# Fitting an antibody to a DUF3081 protein

How does an antibody cover a surface where greasy and aromatic side chains lie beside acidic loop residues? Burying nonpolar atoms is generally favorable, but polar groups that lose their water need new partners. This is the problem posed by the target, a DUF3081 domain-containing protein from Gammaproteobacteria.

Target sequence: MSLSQHLFVFNHVLSKGKKHDDKYHLDGLTAWHDIDGYTCYLGYRDLVMTLMFHGRFSYEYQDRIVYNDFNSLVMGIFRRLSSNSIVG

Starting antibody Fv: VH: QVQLVESGPGLVQPSQSLSITCTVSGFWDPFTMDHWVRQSPGKGLEWLGVIIFERIKFYNAAFISRLSITKDNSKSQVFFKMNSLQPNDTAVYYCDRESWLSYDDNYWGQGTLVTVSA VL: DVLMTQSPLSLPVSLGDQASISCRSSQTPSHKSEYGSFEWYLQKPGQSPKLLIYKVSNRAYGVPDRFSGSGSGTDFTLKISRVEAEDLGVYYCFQTIRNQLTFGGGTKLEIK

All structures and binding effects here are computed, and none is measured. The prefixes H: and L: mark the antibody's heavy and light chains, and unprefixed residues belong to the target. Numbering runs sequentially along each chain rather than following an antibody scheme. Each mutant is made from the reference, the best design so far, and compared with it.

## Mutant 1: H:L101V

In the starting design, H:Leu101 of CDR-H3 rests against the helix residues Leu3 and Leu7. What does a shorter valine do?

Prediction: Binding is expected to change little, so the reference stands. Valine's placement is uncertain, and contacts cannot explain the result.

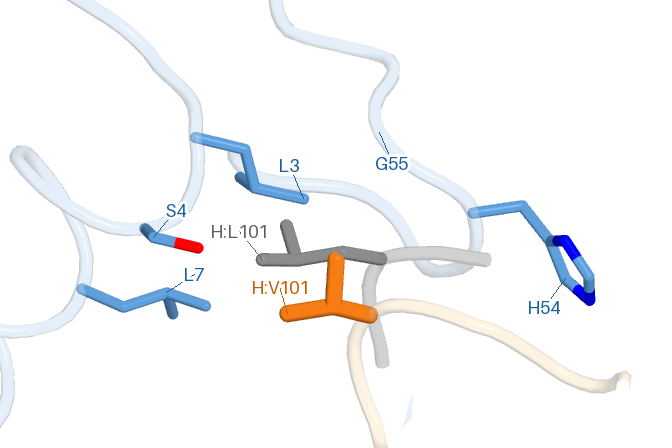
H:L101V near target Leu3, Ser4 and Leu7, with the old side chain gray, the new one orange and target residues blue. Each close-up shows one of several predicted models, with close polar atoms joined by dashes; the text counts only contacts that most of the models share.

## Mutant 2: L:L101R

L:Leu101 in CDR-L3 touches Tyr38. How does a positively charged arginine fare?

Prediction: The swap is expected to help greatly, and this mutant becomes the reference. Arginine hydrogen-bonds to the Asp36 backbone. Elsewhere, H:Trp100 gains a hydrogen bond to the Gly37 backbone, the H:Ser102 backbone bonds to His54, and L:Arg98 meets Ile35. The gain may reflect better seating of several loops more than arginine's own bond.

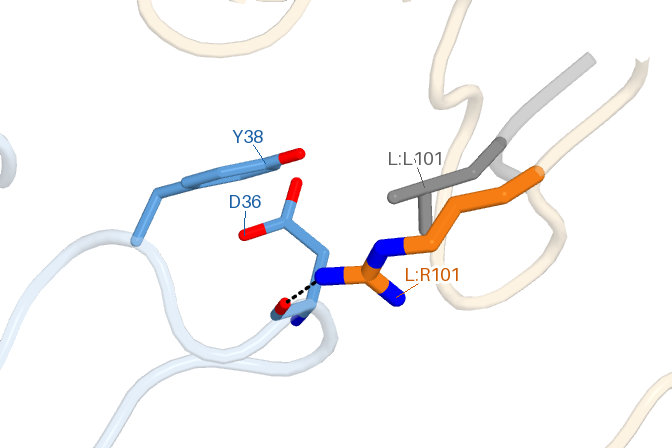
L:L101R beside target Asp36 and Tyr38.

## Mutant 3: H:W100F

H:Trp100 in CDR-H3 nestles among Leu7, Tyr38, Cys40, Leu51, Met52 and Phe53, and hydrogen-bonds to the Gly37 and His54 backbones. What follows from a swap to phenylalanine?

Prediction: This is expected to hurt. Phenylalanine makes backbone bonds with His54 and Gly55 but gives up Tyr38, Cys40 and the Gly37 bond. Its smaller ring, lacking the indole NH, probably fits the site less completely.

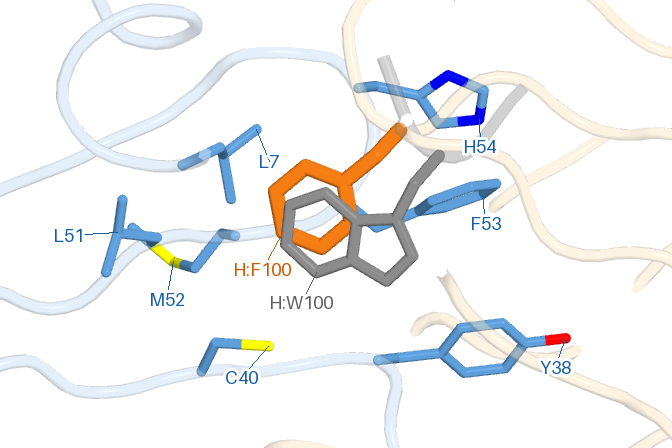
H:W100F among target Leu7, Tyr38, Cys40 and Phe53.

## Mutant 4: H:F53Y

H:Phe53 in CDR-H2 lies against Leu7 and Phe10. Tyrosine adds a hydroxyl; with what effect?

Prediction: It is expected to hurt badly. Tyrosine contacts Phe10, Leu14, His33 and Cys40 and bonds to the Gly37 backbone, while the antibody shifts and H:Trp100 loses its bonds to Gly37 and His54. Satisfying the hydroxyl seems to disrupt a better arrangement.

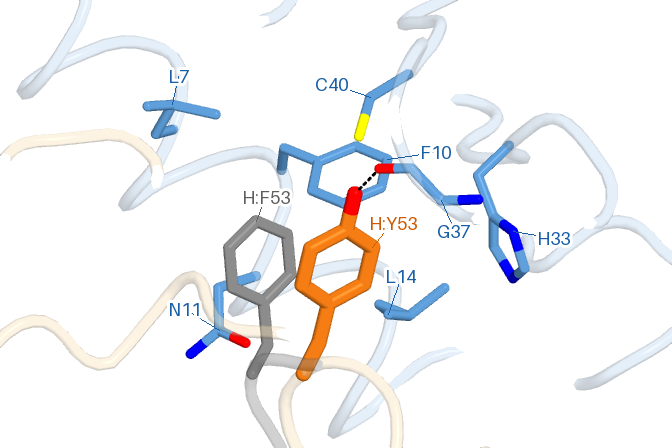
H:F53Y with target Leu7, Phe10, His33 and Gly37.

## Mutant 5: L:R101E

L:Arg101 donates a hydrogen bond to the Asp36 backbone. What if glutamate reverses the charge?

Prediction: Reversal is expected to hurt severely. Glutamate bonds to Tyr38 instead, L:Arg98 leaves Ile35, and H:Ser102 loses its bond to His54. Repulsion from the acidic Asp36 is a plausible cause.

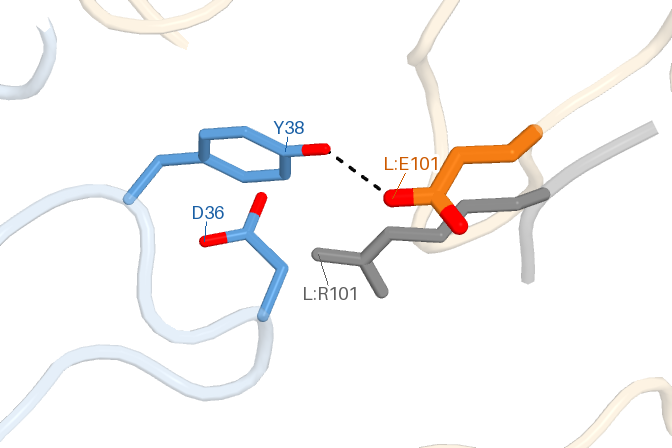
L:R101E beside target Asp36 and Tyr38.

## Mutant 6: H:I56Y

H:Ile56 in CDR-H2 contacts Leu14 and His33. How does the larger tyrosine compare?

Prediction: Tyrosine is expected to hurt a great deal. It touches the same residues, but H:Trp100 loses its Gly37 bond, H:Leu101 leaves Leu7, and L:Arg98 leaves Ile35. The added bulk may unsettle the other loops.

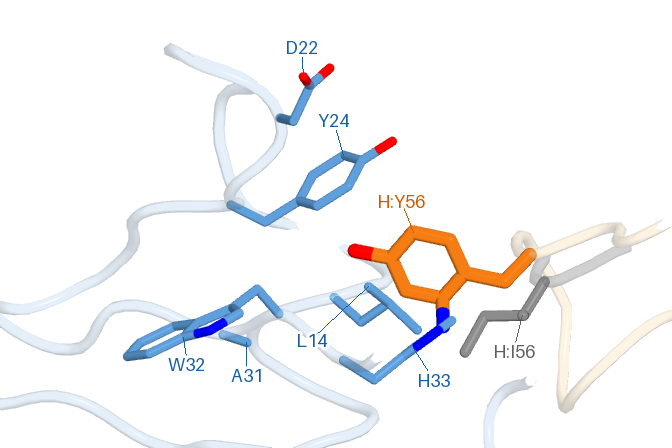
H:I56Y near target Leu14, Tyr24 and His33.

## Mutant 7: H:F58D

H:Phe58 in CDR-H2 covers the loop residues Ile35, Asp36 and Gly37. What happens with aspartate?

Prediction: The swap is expected to hurt. Aspartate still reaches Ile35 and Asp36, though not Gly37. The likely cost is a carboxylate placed against both a nonpolar side chain and another acid.

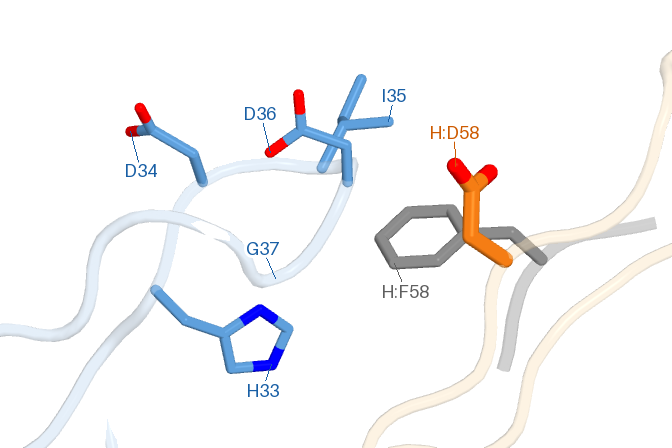
H:F58D along target Ile35, Asp36 and Gly37.

## Mutant 8: H:W100V

H:Trp100 spans the site from Leu7 to Tyr38 and Phe53. What does a small, branched valine do there?

Prediction: Valine is expected to hurt heavily. It retains only the Phe53 contact and the backbone bond with His54, probably leaving much of the indole's space unfilled.

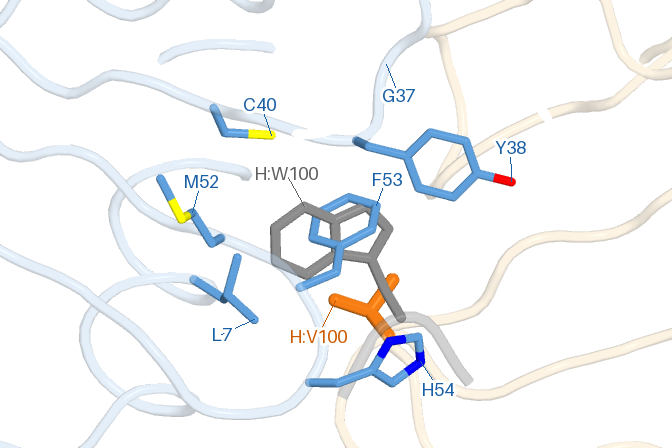
H:W100V among target Leu7, Tyr38, Phe53 and His54.

## Mutant 9: H:F31Y

H:Phe31 in CDR-H1 leans on Leu7 and Phe8. How does tyrosine fare on this helix?

Prediction: It is expected to hurt greatly. Tyrosine keeps those contacts and adds a bond to the Phe8 backbone, but H:Trp100 parts from Tyr38, L:Arg98 leaves Ile35, and H:Ser102 loses its His54 bond. These losses appear to outweigh the new bond and other contacts gained by the light chain.

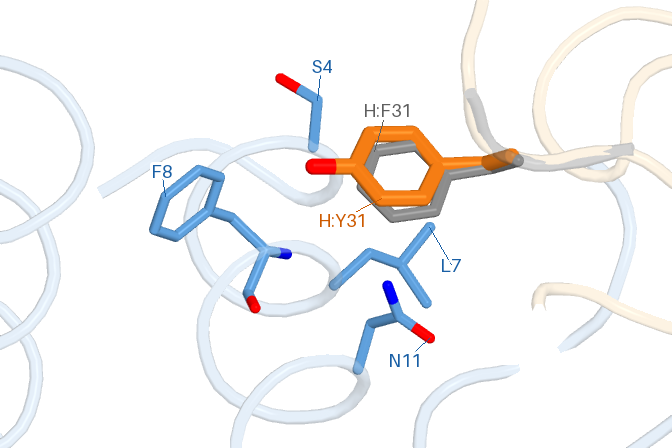
H:F31Y near target Leu7, Phe8 and Asn11.

## Mutant 10: L:R101G

L:Arg101 reaches the Asp36 backbone. What if glycine removes the side chain altogether?

Prediction: The swap is expected to be roughly neutral, and the reference keeps arginine. Glycine makes no lasting target contact, but the L:Arg98 backbone now bonds to Asp36, L:Glu34 touches Asp36, and L:Asn99 meets Ile35. Neighbors apparently compensate, so arginine itself looks dispensable.

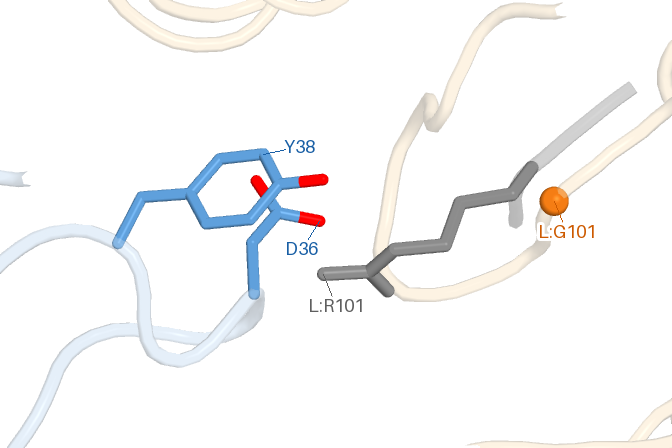
L:R101G beside target Asp36 and Tyr38.

## Mutant 11: H:W100L

The partners of H:Trp100 include the nonpolar Leu7, Leu51, Met52 and Phe53. How does leucine do in their company?

Prediction: Leucine is expected to hurt sharply. Like valine, it holds only Phe53 and the His54 backbone bond. Hydrophobicity alone seems no substitute for a broad ring.

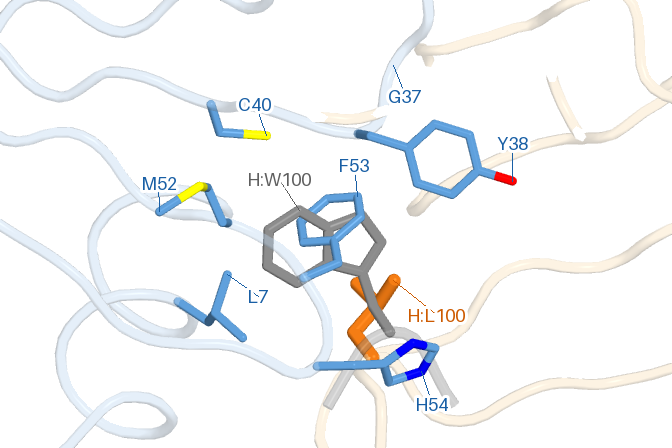
H:W100L among target Leu7, Met52, Phe53 and His54.

## Mutant 12: H:F53N

H:Phe53 sets its ring against Leu7 and Phe10. What comes of a small, polar asparagine?

Prediction: This swap is expected to hurt severely. Asparagine cannot be placed reliably, so lost nonpolar packing is only a tentative explanation.

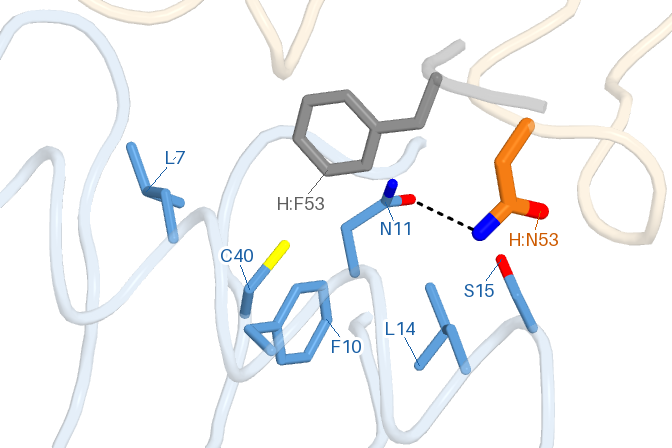
H:F53N near target Leu7, Phe10 and Asn11.

## Mutant 13: L:S33H

L:Ser33 in CDR-L1 only grazes Asp34, Asp36, Tyr38 and Thr39. What does histidine change?

Prediction: Histidine is expected to help, and it joins L:Arg101 in the new reference. It both rests on Thr39 and hydrogen-bonds to it, probably bridging a gap too wide for serine.

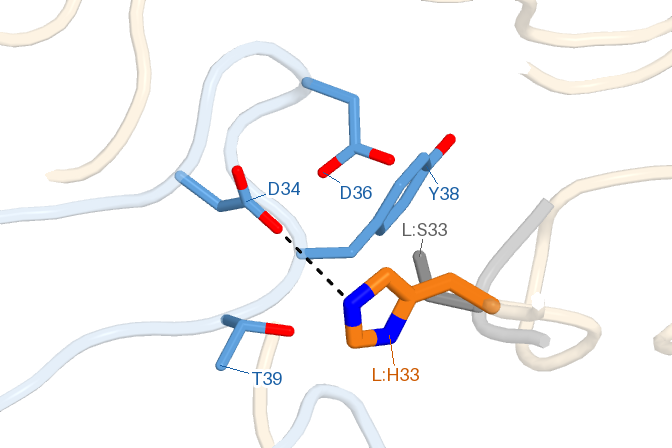
L:S33H with target Asp34, Asp36, Tyr38 and Thr39.

## Mutant 14: H:W100F

With L:His33 present, H:Trp100 keeps the same partners, including Gly37, Tyr38 and Cys40. How does phenylalanine fare in this setting?

Prediction: Again it is expected to hurt. The ring touches Leu7, Leu51, Met52 and Phe53 but misses Tyr38 and Cys40, and the Gly37 and His54 bonds disappear. The light-chain gain does not seem to relax this site's demands.

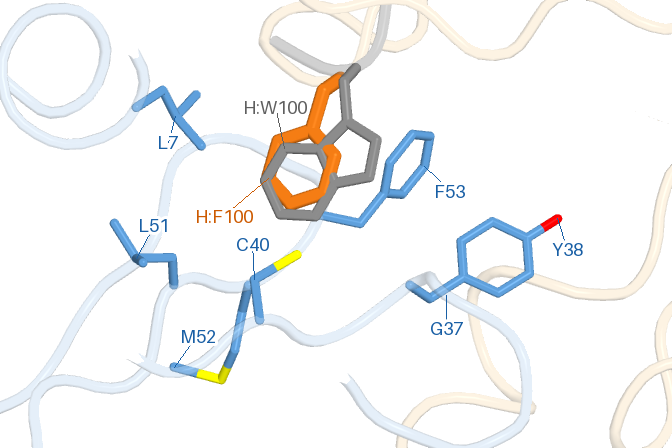
H:W100F among target Gly37, Tyr38, Cys40 and Met52.

## Mutant 15: H:W100V

In the same reference, H:Trp100 bridges Leu7, Tyr38 and the stretch from Leu51 to His54. What does valine do now?

Prediction: It is expected to hurt badly. Only the Phe53 contact and His54 backbone bond survive, while H:Phe53 trades Leu7 and Cys40 for target Phe53. Neighbors appear to rearrange around the vacancy without making up for it.

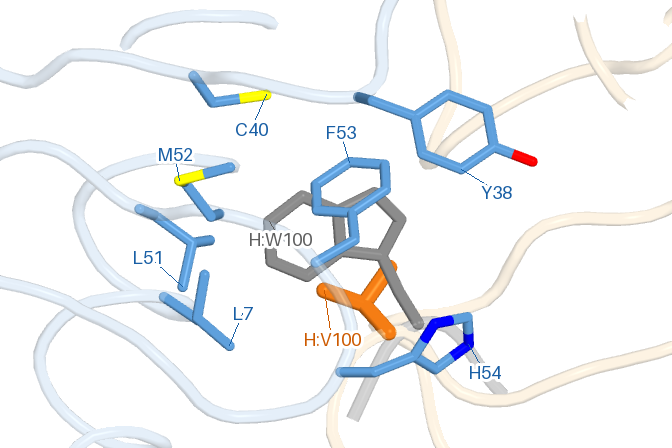
H:W100V with target Leu7, Cys40, Phe53 and His54.

## Mutant 16: H:F58I

H:Phe58 lies across Ile35, Asp36 and Gly37. What if isoleucine replaces the ring?

Prediction: No clear change is expected, and phenylalanine stays. Isoleucine touches only Asp36, which suggests that aspartate's earlier penalty comes more from charge than from lost packing.

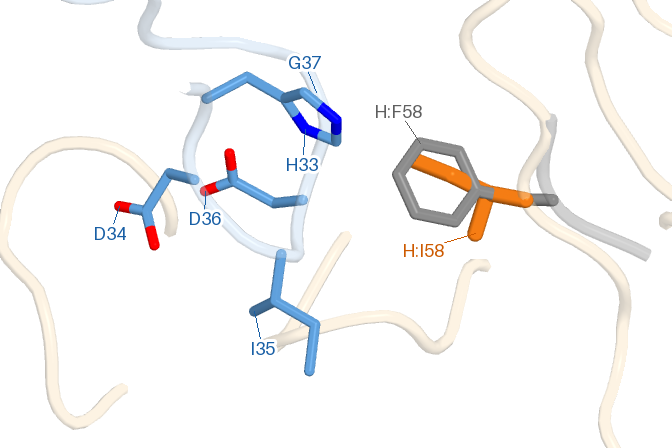
H:F58I along target Ile35, Asp36 and Gly37.

## The resulting design

The best design is mutant 13, carrying L:L101R and L:S33H. It is predicted to bind far better than the start, with moderate confidence in the modelled interface.

Final sequence: VH: QVQLVESGPGLVQPSQSLSITCTVSGFWDPFTMDHWVRQSPGKGLEWLGVIIFERIKFYNAAFISRLSITKDNSKSQVFFKMNSLQPNDTAVYYCDRESWLSYDDNYWGQGTLVTVSA VL: DVLMTQSPLSLPVSLGDQASISCRSSQTPSHKHEYGSFEWYLQKPGQSPKLLIYKVSNRAYGVPDRFSGSGSGTDFTLKISRVEAEDLGVYYCFQTIRNQRTFGGGTKLEIK

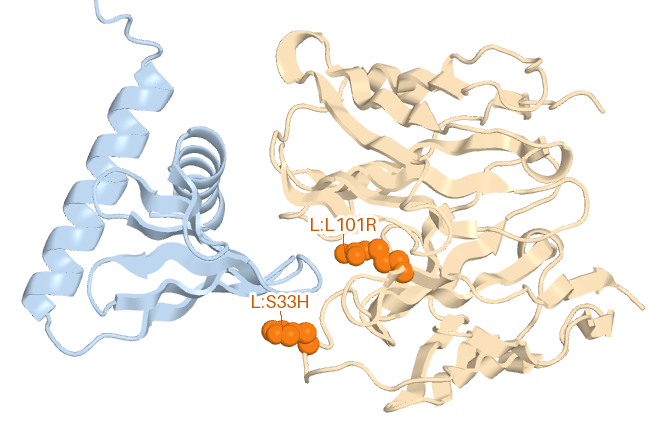
The final complex, with the target pale blue, the antibody pale orange and the swapped side chains as orange spheres.

## What this target wants

The predictions favor a nonpolar heavy-chain core built around H:Trp100, whose indole combines broad packing with a hydrogen bond to Gly37. Phenylalanine is expected to hurt there, and leucine or valine much more. Along the target helix, they favor phenylalanine at H:31 and H:53 and isoleucine at H:56. Other positions look more forgiving: H:58 accepts isoleucine, and H:101 accepts valine.

On the light chain, the predictions favor histidine at L:33 to reach Thr39. At L:101, arginine and glycine fare similarly, each with a CDR-L3 hydrogen bond to Asp36.

They disfavor acids near Asp36 at H:58 or L:101, asparagine at H:53, and tyrosine at H:31, H:53 or H:56. Even a swap that adds a hydrogen bond can be expected to hurt when the contacts around H:Trp100 give way.